Scientist: The target is a SET domain-containing protein-lysine N-methyltransferase from Flavobacterium, possibly just one domain: MRSFFSYFKKFKSDKNIFFVTKPNNSIYVAISTIHGRGVFAQHPIKVGSIIEECPIIKMKLQEMTVRKHMLLNYYAFMIDEQSEYTGIALGYGSLYNHSDNCNAIYYFNKDKELMIFEAVQPIAKDEEITINYLGPESAGQSIESWFNKPEL

The starting design is an 83-residue minibinder: MRVRRYRVDMPLGVRLNIVRIDDTIVVRILSPSRRTGRYTGVPLVVEPDPDGARIAAASLLARAQPDAAQRIAELAVEVVRRD

The two are predicted to dock like this:
């Protein structure tokens, strides 16, 4: 007789139907000539197009440094100016390789906790999509110039 | 656990945020984006050696630009040791 709990009423409508994420028809993962796996354009991508919006798993920076050889330390992004947190990008977000002549930028939307990847060059079909690990405005910069003084 | 923070201003609006957590140093290169006005990048994890700096293996920046990463790491250790 007491088989009708309020818990049981919570399942009248199956709201746990999985939303099928659409395949990202714009990108794919393959072996890279740069390093390991990389992210590639499935079709030509125009300048200014959003390539991917990646949810971030956010962690305190201390959690990452307690295990200084943990693999996740190598794929994290910076997500705040105060350096209190770091984050792992889901989707393909942690698979984009570096190029000094990168064709994409990345930036964090902190309100939605998304890492956003956006094309800044035309990207041809099957071309590797690359970012600059030093930051979105560091393409073509020489770090050497940060340390060297002018000629005597 | 003790956390100390240092900032180094670099050319072109670049900032190094250096965070010491016990005996580990995390260097964060903060480059402003004119498109978004936000800062992002990848960290370097650095451990001081008696005579320099050792970058934790497989940091993404160290694989992509090893000489630059090493120079940033050495600067970060120097900043921490002067404190």
């Amino acid at each position: 007789m007491r088989s009708f709990f309020s818990y049981f009423k919570k399942f009248k409508s199956d709201k746990n139907i999985f939303f099928v994420t659409k395949p990202n028809n714009s990108i794919y993962v393959a072996i890279s000539t740069i390093h390991g796996r990389g992210v590639f354009a499935q079709h030509p991508i125009k300048v200014g197009s959003i390539i991917e919006e990646c949810p971030i798993i956010k962690m305190k920076l201390q959690e990452m440094t307690v295990r200084k050889h943990m693999l996740l330390n190598y794929y994290a992004f910076m997500i705040d100016e105060q350096s209190e947190y770091t984050g792992i990008a889901l989707g393909y977000g942690s698979l984009y390789n570096h190029s000094d002549n990168c064709n994409a930028i990345y930036y964090f939307n902190k309100d939605k906790e998304l890492m956003i990847f956006e094309a800044v060059q035309p990207i041809a079909k099957d071309e590797e999509i690359t970012i600059n690990y030093l930051g979105p405005e560091s393409a073509g910069q020489s770090i050497e110039s940060w340390f060297n003084k002018p000629e005597l | 656990m003790r956390v100390r923070r240092y900032r180094v201003d670099m050319p072109l609006g670049v900032r190094l945020n250096i965070v010491r957590i016990d005996d580990t140093i995390v260097v964060r290169i903060l480059s402003p984006s004119r498109r978004t006005g936000r800062y992002t990048g990848v960290p370097l994890v650095v451990e001081p050696d008696p005579d320099g700096a050792r970058i934790a293996a497989a940091s993404l920046l160290a694989r992509a630009q090893p000489d630059a990463a090493q120079r940033i790491a050495e600067l970060a250790v120097e900043v921490v040791r002067r404190d």

Where does it sit?

Colleague: Across target loops and helices, including Y74 to E81, H98, Y133 and W146. These structures and outcomes all come from computation, not from an assay.

Scientist: How would you describe the impact on binding of three binder substitutions: R to T at position 5, V to I at 19 and S to N at 31?

Colleague: Negligible, the predictions suggest. I19 adds contact with target S83, but positions 5 and 31 lose hydrogen bonds to the target's backbone. The start remains the working design.

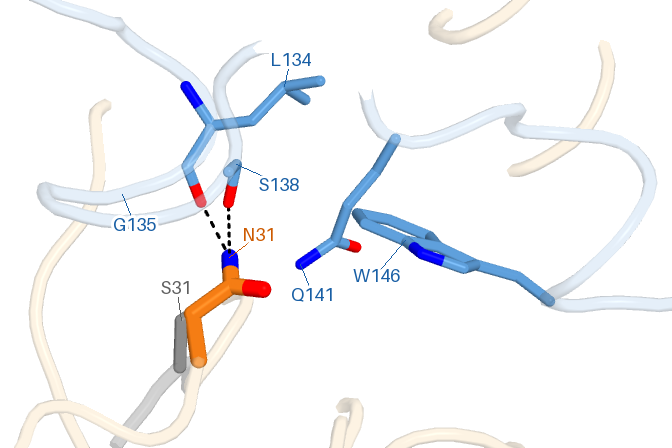
S to N at 31, old side chain gray and new orange, with target L134 and S138 in blue. Here and below, any dashes link polar atoms that lie close in one sampled model; the text counts only contacts that most of the models share.

Scientist: Does the variant with L to R at position 60 retain less affinity?

Colleague: No, it is predicted to hold more, and carries forward. From the binder's first helix, arginine keeps leucine's contacts with target Y74, Y75 and Y133 while adding hydrogen bonds to the backbone of Y74, Y75 and A76. Its long stem and donor-rich tip seem to suit both jobs.

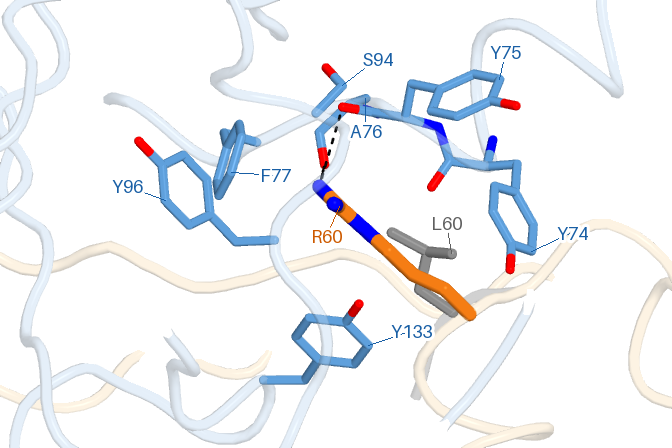
L to R at 60, with target Y74, Y75, A76 and Y133.

Scientist: With G to W at position 41, does the binder hold on as well?

Colleague: No, less well in the model. Tryptophan leans against target M78 but loses glycine's backbone hydrogen bond to it, perhaps because its bulk displaces the binder's strand.

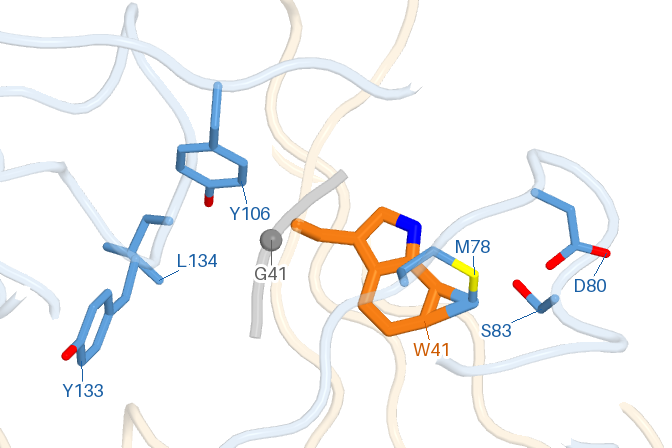
G to W at 41, with target M78 and Y106.

Scientist: What is the impact of G to L there?

Colleague: Negative, most likely. Leucine keeps that bond and reaches target L134 and G135, but binder T40 loses target P136. A side chain here may unsettle its neighbours.

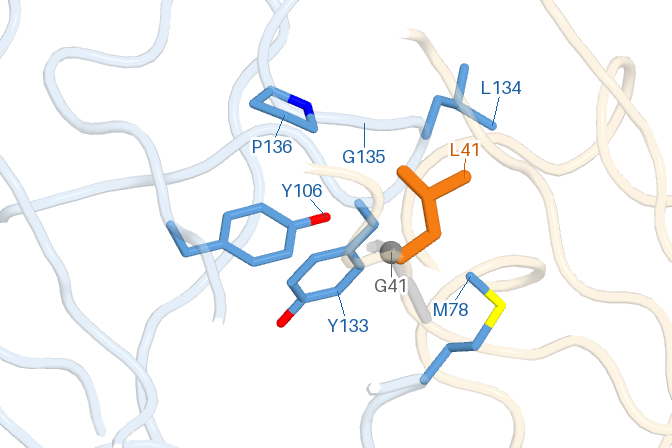
G to L at 41, with target M78, L134 and G135.

Scientist: Does H in place of R at position 60 leave less affinity?

Colleague: Yes, less is predicted. Histidine still meets the target tyrosines but loses the bonds to Y75 and A76, probably for lack of reach.

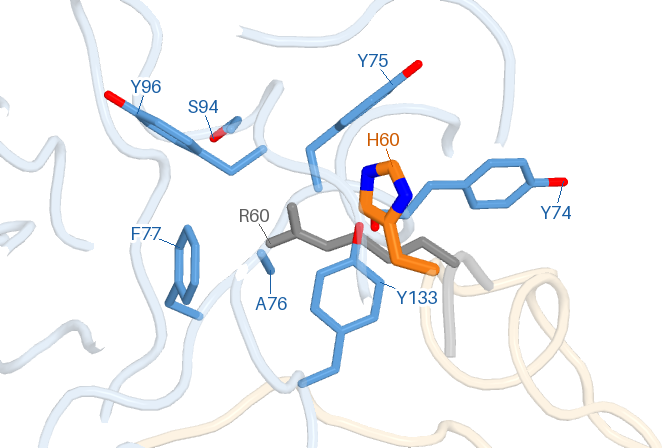
R to H at 60, with target Y74, Y75 and A76.

Scientist: Does R to P at position 60 preserve the hold?

Colleague: No, the modelled hold weakens. Proline touches the same target tyrosines but cannot donate hydrogen bonds, suggesting that packing alone cannot match arginine.

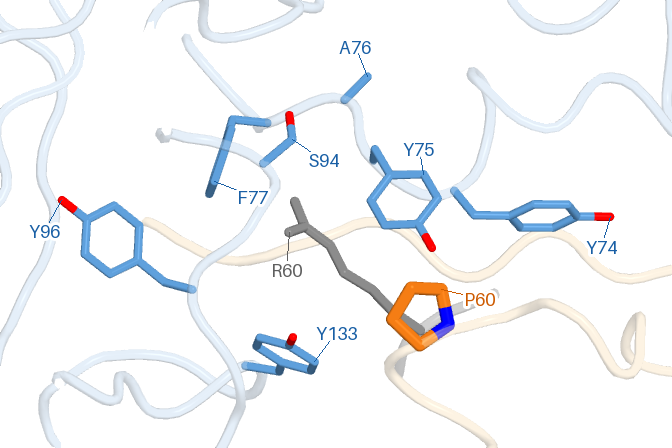
R to P at 60, with target Y74, Y75 and Y133.

Scientist: How does L to P at binder position 61 affect binding?

Colleague: Negatively, by prediction. Leucine rests against target L134, which proline only grazes. Proline may also strain the helix.

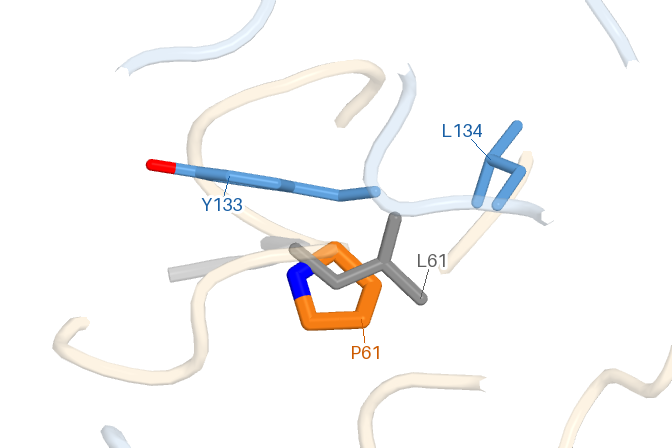
L to P at 61, with target Y133 and L134.

Scientist: Is affinity lower after R to L at position 35, G to L at 41 and Q to G at 65?

Colleague: Yes, predicted affinity is far lower. Position 35 loses its salt bridge to target E118, 41 its backbone bond to target M78, and 65 its hydrogen bonds to target H98 and D100. Leucine at 41 hurts on its own, but this step cannot apportion the larger loss.

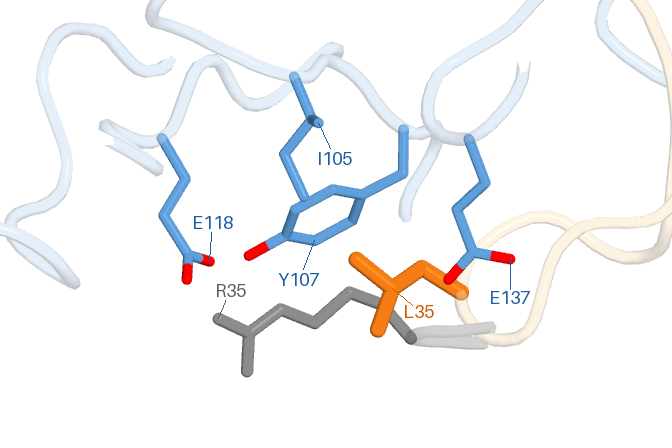
R to L at 35, with target Y107 and E118.

Scientist: With V to I at position 26, R to K at 35 and R to Q at 60, does it hold as well?

Colleague: No, it is expected to hold less well. I26 gains packing against target L61, M64 and T65, and K35 keeps the salt bridge. Q60 bonds to target Y133 but gives up arginine's bonds to the Y74 stretch, a plausible though unisolated cause.

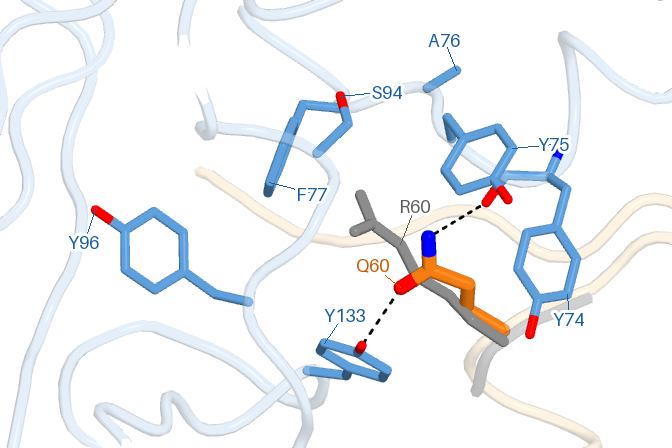
R to Q at 60, with target Y74, A76 and Y133.

Scientist: What is the effect of I to V at position 21, A to Y at 56 and L to M at 61?

Colleague: Most likely negative. Y56 reaches target Y74 and M61 adds target Y133, but V21 loses target L61. Binder R60 and R63 also lose contacts with Y74, so the new tyrosine may compete with them, though no substitution is tested alone.

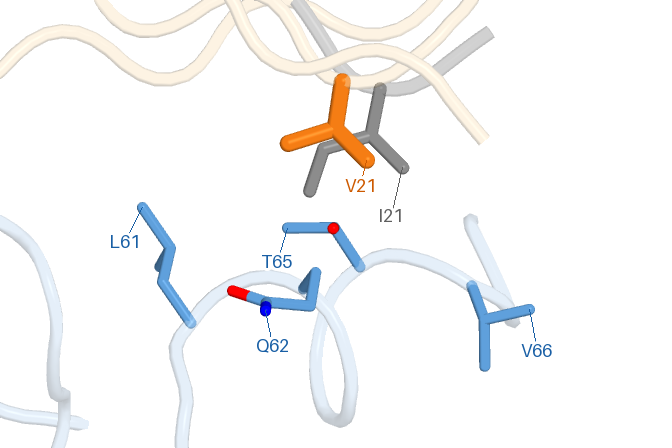
I to V at 21, with target L61 and Q62.

Scientist: Does the variant with R to E at position 60 retain less affinity?

Colleague: Yes, far less, as computed. Only the contact with target Y133 survives. Glutamate's negative tip cannot donate to backbone carbonyls and may be repelled by them.

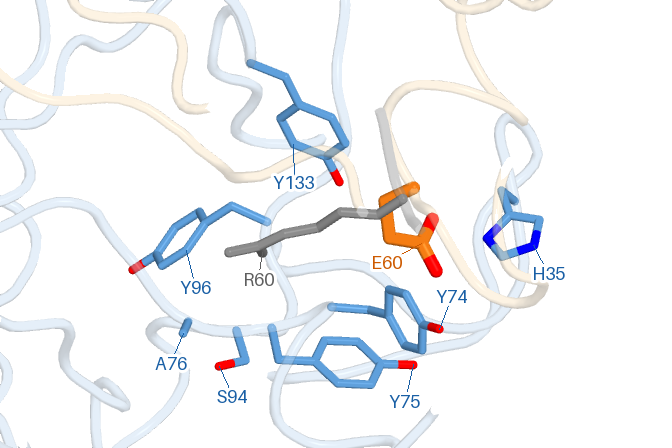
R to E at 60, with target Y74, Y75, A76 and Y133.

Scientist: After V to F at position 45, does it still hold on as well?

Colleague: Yes, about as well in the model. Phenylalanine trades target V66 for M64, T65 and N73, while contacts elsewhere slip. The working design keeps valine.

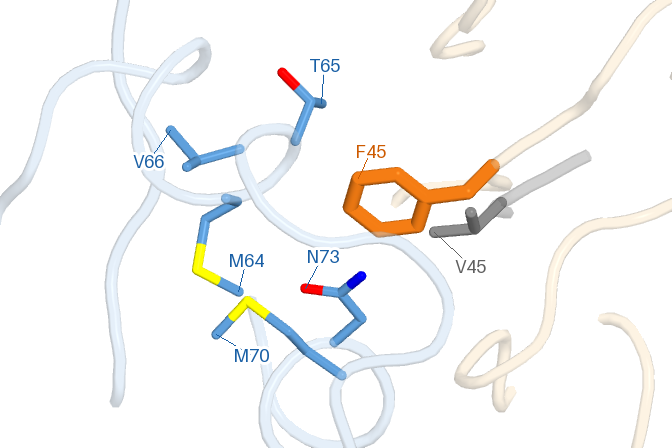
V to F at 45, with target M64, T65, V66 and N73.

Scientist: How would you describe the impact of Q to R at position 65?

Colleague: Positive, most likely, and it joins the working design. This loop residue stays against target H98 and exchanges its hydrogen bonds for a salt bridge with target D100. The charge pairing probably explains the gain.

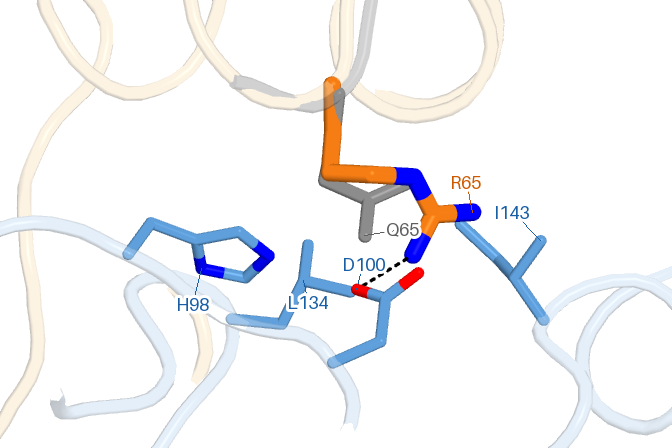
Q to R at 65, with target H98 and D100.

Scientist: Does R to E at position 38 leave less affinity?

Colleague: No, more is predicted, so it stays. Arginine has no lasting target contact, whereas glutamate lies against target K110. An acid plausibly suits that lysine better, although no salt bridge appears.

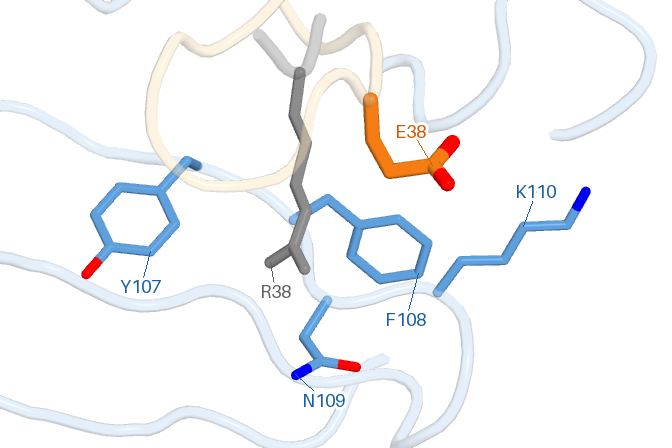
R to E at 38, with target F108 and K110.

Scientist: With V to A at position 42, is the hold as good?

Colleague: No, the computed hold is far weaker. Alanine makes a backbone bond with target Y133 but loses valine's packing against F77 and Y133, probably leaving a gap beside those rings.

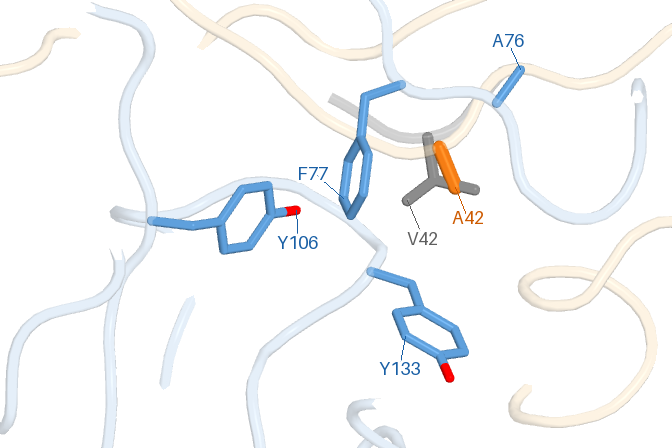
V to A at 42, with target F77 and Y133.

Scientist: What impact does A to S at position 57 have?

Colleague: Probably negligible, so alanine stays. It only brushes target K68 and H69, and serine's new backbone hydrogen bond to H69 brings no evident benefit.

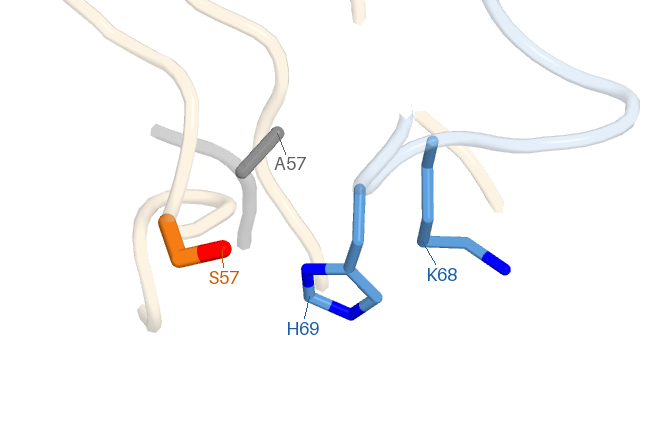
A to S at 57, with target K68 and H69.

Scientist: Is less affinity retained with L to G at position 12, R to G at 28 and Y to W at 39?

Colleague: No, the prediction is for more, and all three are kept. W39 stays against target E81 and adds a backbone bond with target D80. G12 gives up only glancing contacts, while G28 loses hydrogen bonds to target D80, E81 and S83, and binder N17 now engages the latter two. That target loop may settle differently, but no single substitution can take the credit.

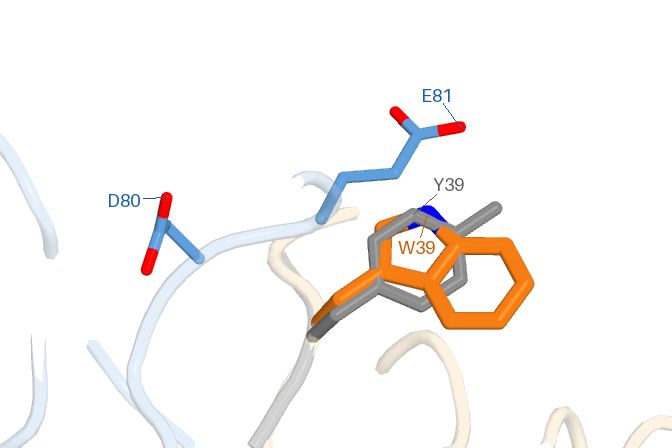
Y to W at 39, with target D80 and E81.

Scientist: Which design is best overall?

Colleague: This one, predicted to bind far better than the start, with G12, G28, E38, W39, R60 and R65: MRVRRYRVDMPGGVRLNIVRIDDTIVVGILSPSRRTGEWTGVPLVVEPDPDGARIAAASRLARARPDAAQRIAELAVEVVRRD

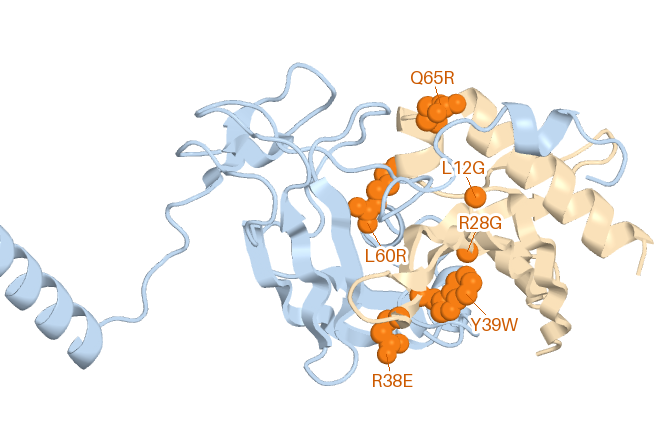
The final complex, target pale blue and binder pale orange, with side chains that differ from the start as orange spheres.

Scientist: So what does this target want from a binder?

Colleague: The predictions favor a binder strand bonded to the backbone of target M78 and D80, with glycine at 41 and valine's nonpolar bulk at 42 against target Y133. They favor arginine at 60, packing among the target's tyrosines while bonding to its backbone, and leucine at 61 against target L134. Complementary charges appear useful: arginine at 65 for target D100, and glutamate at 38 near target K110. Tryptophan at 39 is supported only alongside glycines at 12 and 28.

They argue against bulk at 41, shrinking 42, proline at 60 or 61, and shorter or especially acidic replacements for R60. Extra contacts alone, as at 45 and 57, need not improve a design.